Client: What does the starting design look like, and how does it sit on its target?

Consultant: The target is a non-specific serine/threonine protein kinase from sunflower, Helianthus annuus, or possibly one domain of it.

Target sequence: MCKMGKMKKLLMIQNNFTGGLPENYASCTSLIRLRVKNNSLSGRVPFGIWSLPNLGITDLEMNQFEGQVGRNIGEAKSLAHLFLANNRFSGELPMEISNASSMVEIRLTSNLFSGEIPVILVA

The binder is an antibody Fv: VH: QVQLVESGAEVKKPGSSVKVSCKASGGTFRKYIFSWVRQAPGQGPEWMGGISPLEGTTKYAPKFQGRVTITADDFAGTVYMELSSLRSEDTAMYYCAKTGGDYFIDYMDVWGKGTTVTVSS VL: QSVLTQPPSVSAAPGQKVTISCSGSSSLFFYNDVSWYQQLPGTAPKLLIYDDNKRPSGIPDRFSGSKSGTSATLGITGLQTGDEADYYCGTGMIWKSIQAVFGGGTKLTVL

Folding the sequences together gives this model.
């Protein structure tokens, strides 16, 4: 799979997958697009996913993911679209998200987020 | 396998609206991502927007935002595009197309034959 | 205004090879695959190449695609008179907005 070092897209939209995202996906630095929208995935997103260096679109919507967005998201220099709606994410958005300078669109609707919205969410 | 057929040609006056339909047959309509692409005479194709019935999402090119509305009817297997406030510059061939990938920005593997919209006074 | 730039025309003799270029930014091409479309006169565009270099079923292997840095290229070998058409590159765009974009097109003449 990612072990080949060439996988750029992980696309599993509208399936019945369960369980968590495998931890070894967090080392797949070739990924540019991760879309697992509308499954039954759960658990915490592996920490390294938040900081994948070439990932431009992260779409985890319509699953049962939980936990917080990792502070290392500030290292995600290519991330332009972060789609997290309709999950169980919680806690505060990390202030480090302001360091993700390519960010254009964030969708957080229908989650359990709390606390202050980071002031500088601009491209 | 999948076939796309647009509604018939239309002649419209400036300031009016046009609504073009695209009937899809074959395959599973709900799973497809559809785009509307227009092509003015002597010009290249221009993406107007797209719809994913399964995801429940619609995207529009910035140039057409506010003037274009794209909808889908799952039961009829039909996608619609409505363009308002027509001008003579909107005279073009209008195509519906189906994405071969999984997102709006992906390649278009099936195209309709197109339909002409002519805007003249 | 176009994010993709193509030469307006190219020509070559029957049996020869021609290439058609499509210029874009390096970031655009790193994050998005290129597709190529053939448009015969009076017809709708037809997909020739997707994912930079893949052919859909029914497209002969004399059509090829490649992408590097700021350039994508459609190659056509064994030119036939039936290859006279307009050729368009297409790609996606994720910054500023999610949208598909096309080049202005290249007219191929087979002399």
């Amino acid at each position: 799979m990612c072990k080949m070092g060439k996988m750029k897209k992980l696309l599993m939209i509208q399936n019945n997958f369960t369980g968590g995202l495998p931890e070894n996906y967090a080392s797949c630095t070739s990924l540019i697009r991760l879309r697992v929208k509308n499954n039954s995935l759960s658990g915490r997103v592996p920490f390294g996913i938040w900081s994948l260096p070439n990932l431009g679109i992260t779409d985890l919507e319509m699953n049962q993911f939980e936990g917080q967005v990792g502070r290392n998201i500030g290292e995600a220099k290519s991330l332009a679209h972060l789609f997290l709606a309709n999950n169980r994410f919680s806690g505060e958005l990390p202030m480090e998200i302001s360091n993700a300078s390519s960010m254009v669109e964030i969708r957080l609707t229908s989650n359990l987020f709390s606390g202050e919205i980071p002031v500088i969410l601009v491209a | 396998q999948v076939q796309l057929v647009e509604s018939g040609a239309e002649v419209k006056k400036p300031g009016s609206s046009v609504k073009v339909s695209c009937k899809a047959s074959g395959g599973t309509f709900r799973k497809y991502i559809f785009s509307w692409v227009r092509q003015a005479p002597g010009q290249g194709p221009e993406w107007m927007g797209g719809i994913s019935p399964l995801e429940g999402t619609t995207k529009y090119a910035p140039k057409f935002q506010g003037r274009v509305t794209i909808t889908a009817d799952d039961f009829a297997g039909t996608v619609y595009m409505e363009l308002s406030s027509l001008r003579s510059e909107d005279t073009a061939m209008y195509y519906c197309a189906k994405t071969g990938g999984d997102y709006f920005i992906d390649y278009m593997d099936v195209w309709g034959k197109g339909t002409t919209v002519t805007v003249s006074s | 205004q176009s994010v993709l730039t193509q030469p307006p025309s190219v020509s070559a003799a029957p049996g020869q090879k021609v290439t058609i270029s499509c210029s874009g930014s390096s970031s655009l091409f790193f994050y998005n695959d290129v597709s190529w479309y053939q448009q015969l006169p009076g017809t709708a565009p037809k997909l020739l190449i997707y994912d930079d270099n893949k052919r859909p079923s029914g497209i002969p292997d004399r059509f090829s695609g490649s992408k590097s840095g700021t350039s994508a290229t459609l190659g056509i070998t064994g030119l036939q008179t039936g290859d006279e058409a307009d050729y368009y590159c297409g790609t996606g765009m994720i910054w500023k907005s999610i949208q598909a974009v096309f080049g202005g097109g290249t007219k191929l003449t087979v002399l």

Every structure and outcome here is a computational prediction, not a laboratory measurement. Numbering is sequential along each chain, with H: marking the heavy chain, L: the light chain, and no prefix the target.

The target presents a row of positive charges along its strands. H:E55 forms salt bridges with R35 and K37, H:D102 with R33 and R35, H:D106 with R33, and L:D33 with K9. With the charges reversed, H:K59 pairs with E105. H:Y103 rests against R35 and I57, while the light-chain loops cover N54, S78, A80 and H81.

Client: L:I98 lies against H81, and L:A100 has no lasting contact. In the model, does L:I98L + L:A100V tighten or loosen the complex?

Consultant: It tightens the modelled complex, so this variant becomes the incumbent, the design to beat and build on. L:L98 still meets H81, L:V100 stays clear of the target, and L:K67 no longer sits near the like-charged K8. The CDR-L3 loop may fit better, but neither mutation can be credited alone.

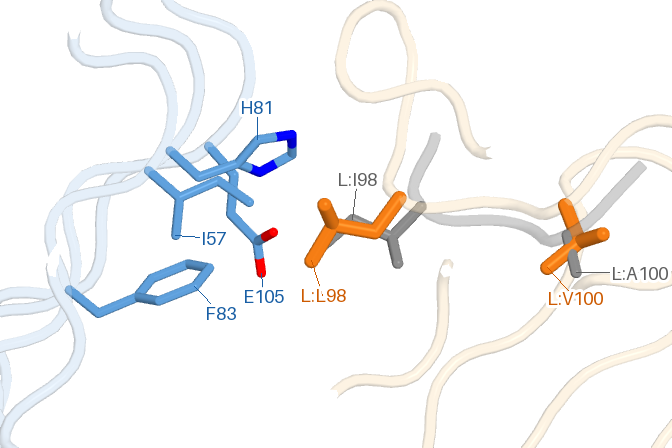
L:I98L + L:A100V near I57, H81, F83 and E105, with old side chains gray, new ones orange and target residues blue. Dashes in these pictures mark polar contacts in a single prediction; the text goes by what most predictions agree on, which may be fewer bonds.

Client: H:I105 leans on R33, and L:W95 grazes V104. Does H:I105L + L:W95H compromise binding relative to the incumbent?

Consultant: No, it is a predicted improvement, and both mutations carry forward. H:L105 keeps the R33 contact, while L:H95 hydrogen-bonds to the backbone of S78 and rests on A80. The smaller, polar ring plausibly suits this spot, though the leucine may contribute. The gain comes despite L:K67 returning to the vicinity of K8.

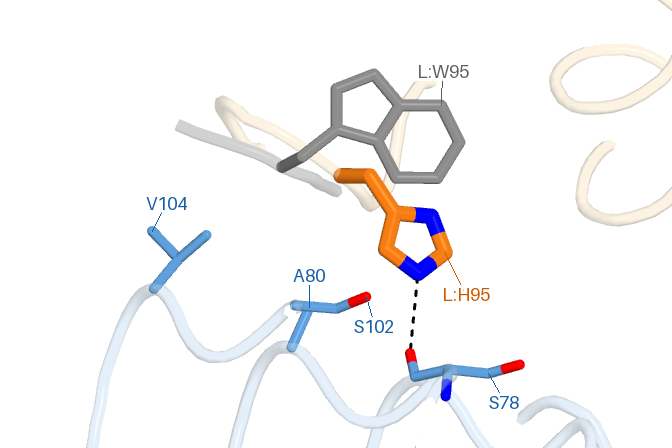
L:W95H beside S78, A80, S102 and V104.

Client: H:D106 pairs with R33, and L:D51 just reaches K9. My colleague thinks H:D106A + L:D51Q binds more poorly than the incumbent. Is that true?

Consultant: The prediction agrees with your colleague, so the incumbent stays. Neither new residue holds on to the target. Nearby contacts shift too: H:Y103 leaves I57, and L:Y31 gives up packing against S78 while gaining a backbone hydrogen bond to R33. Removing acids that face a basic surface is the likely cost, though their shares cannot be separated.

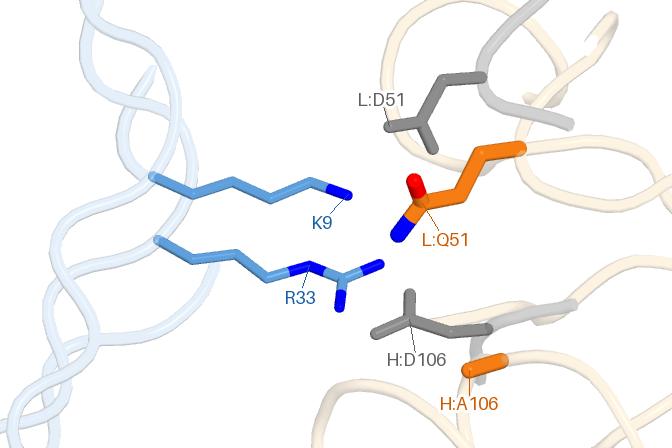
H:D106A + L:D51Q with K9 and R33.

Client: H:R30 makes no regular contact, while L:H95 engages S78 and A80. Would H:R30S + L:H95R leave binding unaffected?

Consultant: No, predicted binding drops, and the pair is set aside. H:S30 also stays off the target. L:R95 lies against S78 and hydrogen-bonds to S102, and L:K96 gains a backbone bond to H81, but the S78 backbone bond and A80 contact disappear. Those losses may explain it, although an indirect effect of H:R30S is possible.

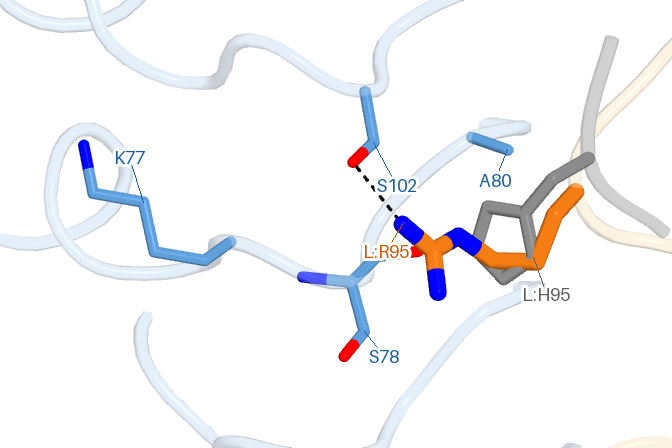
L:H95R among K77, S78, A80 and S102.

Client: In the incumbent, L:D33 forms salt bridges with K8 and K9. How does L:D33Q stack up?

Consultant: Behind it in the predictions, so the aspartate stays. Glutamine still hydrogen-bonds to K9, but both salt bridges go. This lone mutation suggests that the lysines favor a negative charge over a merely polar partner.

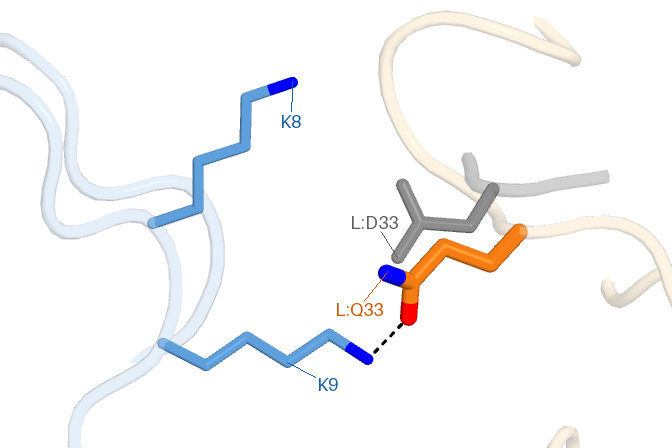
L:D33Q facing K8 and K9.

Client: H:E55 bridges R35 and K37, close to the acidic D59. Does H:E55D tighten or loosen the modelled complex?

Consultant: Neither; it is about unchanged, and glutamate is retained. The shorter acid keeps K37, loses R35, and now has E61 as its like-charged neighbor. Meanwhile H:K31 settles against Q14 and H:Y103 against F83, which may offset the loss.

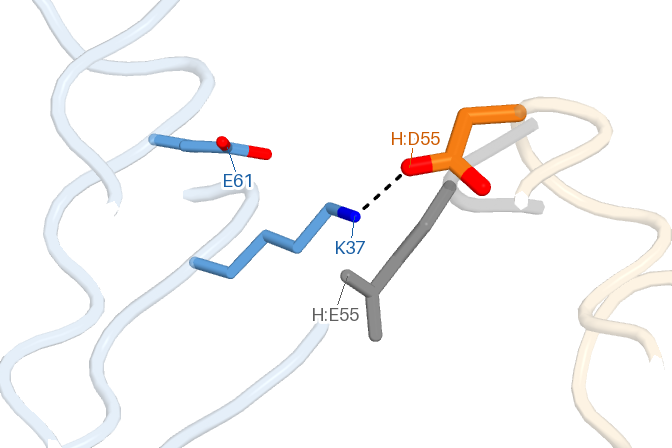
H:E55D near K37 and E61, with the old binder laid onto the new pose.

Client: H:L54 rests on Q14, and L:H95 still holds S78 and A80. Does H:L54S + L:H95R compromise binding?

Consultant: No, it roughly matches the incumbent in the model, without displacing it. H:S54 trades packing for a hydrogen bond to Q14. This time L:R95 keeps the S78 backbone bond and A80 contact while reaching S102, and L:K96 again bonds to H81. Arginine may be tolerable when those contacts survive, but its partner mutation differs between the two variants, so its own effect is uncertain.

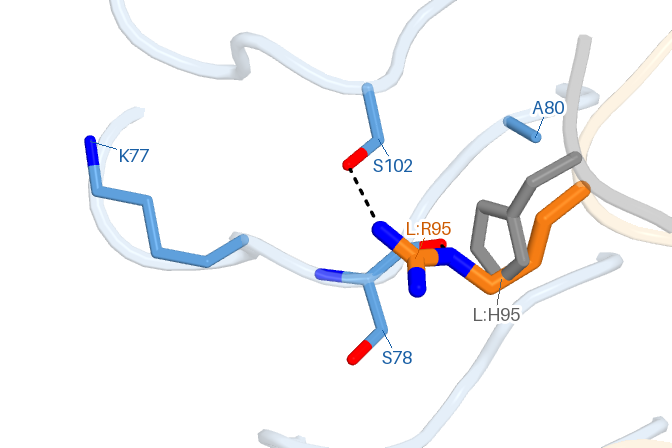
L:H95R alongside K77, S78, A80 and S102.

Client: H:L54 touches only Q14, and L:P56 has no stable contact. My colleague expects H:L54W + L:P56A to bind more poorly. What is your opinion?

Consultant: It is predicted to bind more strongly, and it becomes the incumbent. H:W54 spreads across I13, Q14, K37 and N38, while L:A56 remains out of contact. The broad ring probably covers surface that leucine cannot reach, though no variant isolates it.

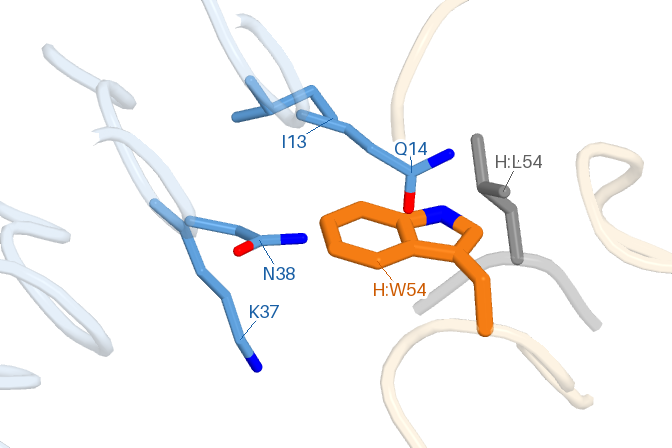
H:L54W against I13, Q14, K37 and N38.

Client: L:K96 only brushes H81 and V104. Would L:K96S leave binding unaffected?

Consultant: No, predicted binding rises, and the serine is kept. L:S96 makes a backbone hydrogen bond to H81, and H:Y103 gains contact with F83. Lysine makes that bond in the L:H95R variants too, so it may not be the whole explanation. Shedding a long, positive side chain near a basic surface may help the loop settle.

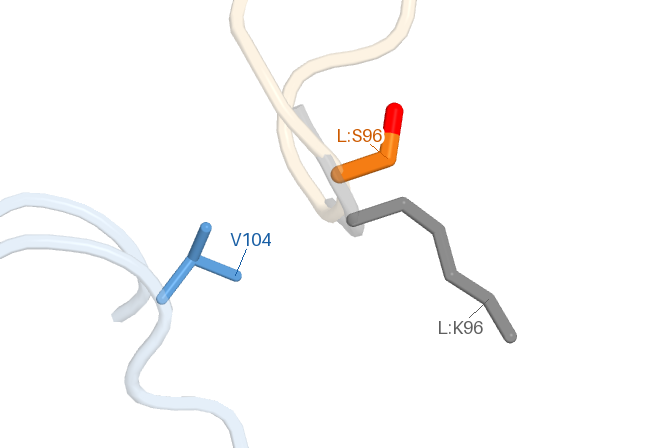
L:K96S near V104.

Client: H:K31 skims Q14. L:Y31 nestles against I32, N54 and S78, and hydrogen-bonds to S78. How does H:K31T + L:Y31H compare with the incumbent?

Consultant: Far behind it in the model, so neither is adopted. H:T31 has no lasting contact, and L:H31 keeps only a faint touch on the tyrosine's partners, without the hydrogen bond. Losing the tyrosine's reach and hydroxyl is the likelier cause, though the mutations come together.

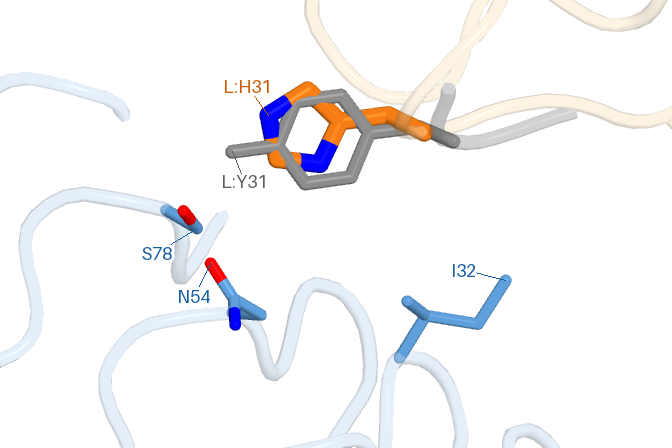
L:Y31H beside I32, N54 and S78.

Client: L:H95 bonds to the S78 backbone and sits on A80. Does L:H95L tighten or loosen the modelled complex?

Consultant: It loosens it, so histidine stays. Leucine only grazes G56, S78, A80 and V104, and its side chain cannot hydrogen-bond. Like the original tryptophan, it misses the S78 backbone, which suggests that a well-placed polar group matters more here than hydrophobic bulk.

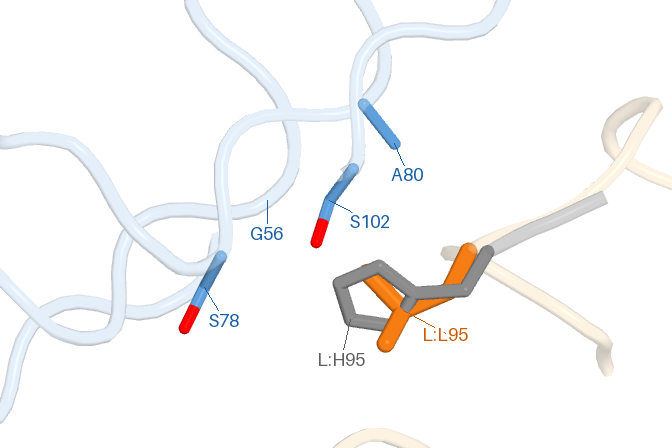
L:H95L among G56, S78, A80 and S102.

Client: L:D33 now pairs with K9, while L:S97 has no consistent contact. Does L:D33P + L:S97R compromise binding?

Consultant: Yes, severely in the prediction, and the incumbent stands. L:P33 merely brushes K9 and R33, L:R97 finds no partner, and H:D102 loses its salt bridge to R33. Losing the acid fits the L:D33Q result. The larger drop might reflect proline constraining the loop, the added positive charge, or both.

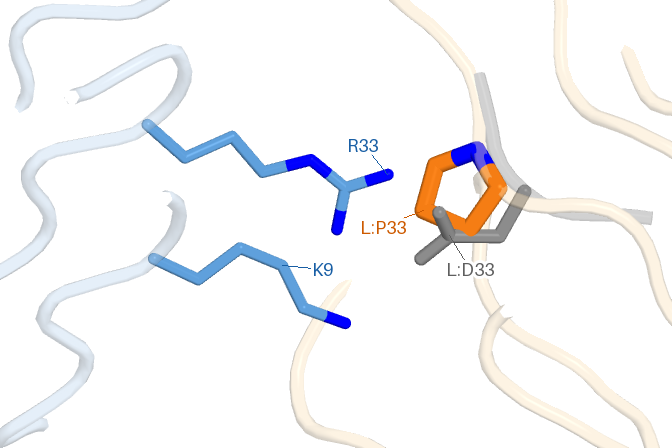
L:D33P near K9 and R33.

Client: L:F30 lies against N54. My colleague thinks L:F30W binds more poorly than the incumbent. Is that so?

Consultant: The model sides with your colleague, and phenylalanine is retained. Tryptophan makes only glancing contact with K8, I32 and N54. The larger ring apparently cannot seat as closely here.

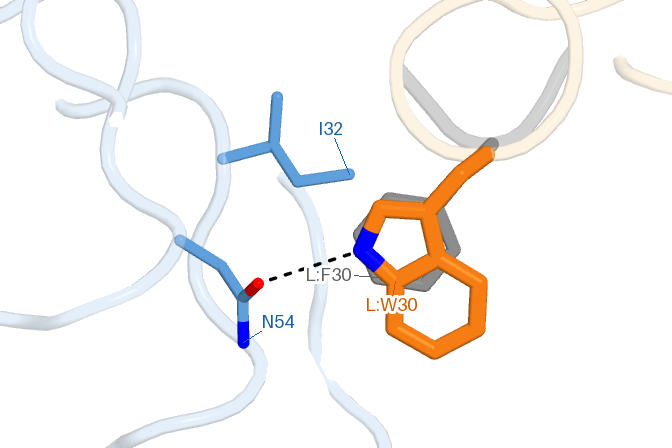
L:F30W beside I32 and N54.

Client: L:S96 has its backbone hydrogen bond to H81. Would L:S96P leave binding unaffected?

Consultant: No, predicted binding falls sharply, so serine stays. Proline loses that bond and only skims V104. L:H95 shifts onto V104 and loses its S78 bond, H:Y103 leaves F83, and H:L105 leaves R33. Proline restricts the backbone and lacks an amide hydrogen, so it probably reshapes CDR-L3 and unsettles its neighbors.

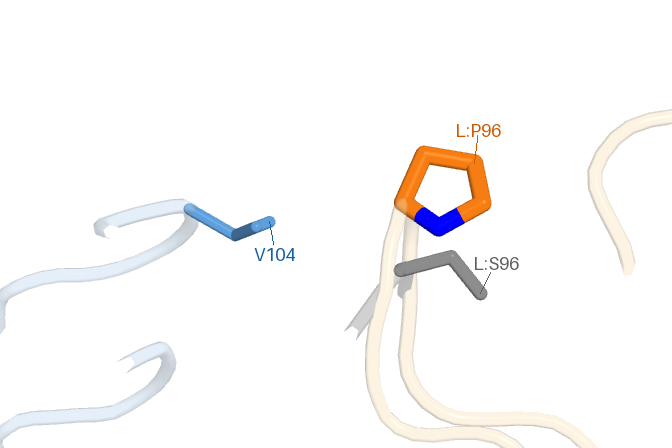
L:S96P near V104.

Client: Which design is best overall?

Consultant: The one carrying H:L54W + H:I105L + L:P56A + L:W95H + L:K96S + L:I98L + L:A100V. Its predicted binding is far better than the starting design's, and the interface is modelled with confidence.

Final sequence: VH: QVQLVESGAEVKKPGSSVKVSCKASGGTFRKYIFSWVRQAPGQGPEWMGGISPWEGTTKYAPKFQGRVTITADDFAGTVYMELSSLRSEDTAMYYCAKTGGDYFLDYMDVWGKGTTVTVSS VL: QSVLTQPPSVSAAPGQKVTISCSGSSSLFFYNDVSWYQQLPGTAPKLLIYDDNKRASGIPDRFSGSKSGTSATLGITGLQTGDEADYYCGTGMIHSSLQVVFGGGTKLTVL

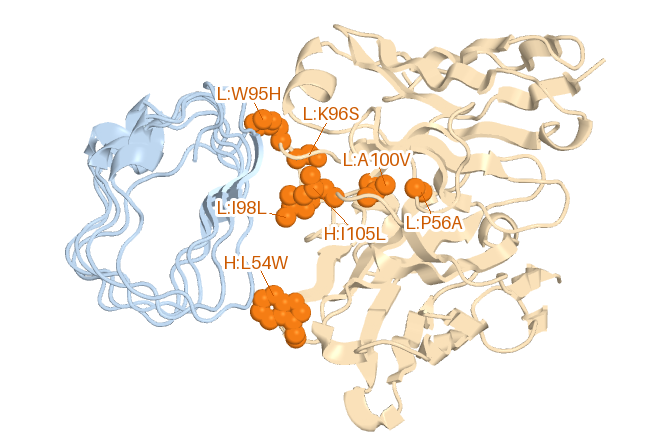
The whole final complex, with the target pale blue, the binder pale orange and side chains that differ from the start as orange spheres.

Client: What does this target want from a binder?

Consultant: The predictions favor acids facing its basic row: L:D33 and L:D51 at K9, H:D102 and H:D106 around R33 and R35, and either glutamate or aspartate at H:55 for K37. H:K59 supplies the opposite charge for E105.

Around these they favor fitted aromatics: H:W54 over the I13 and Q14 patch, H:Y103 across R35, I57 and F83, L:F30 at N54, and L:Y31 with its hydrogen bond to S78. In CDR-L3, they favor histidine at L:95 for the S78 backbone, a small serine at L:96 whose backbone meets H81, and aliphatic packing from L:I94 and L:L98.

They argue against neutralizing the acids opposite K9 and R33, leucine at L:95, extra bulk at L:30 and proline at L:96. Shortening L:Y31 and placing proline at L:33 also look risky, though each is seen only alongside another mutation.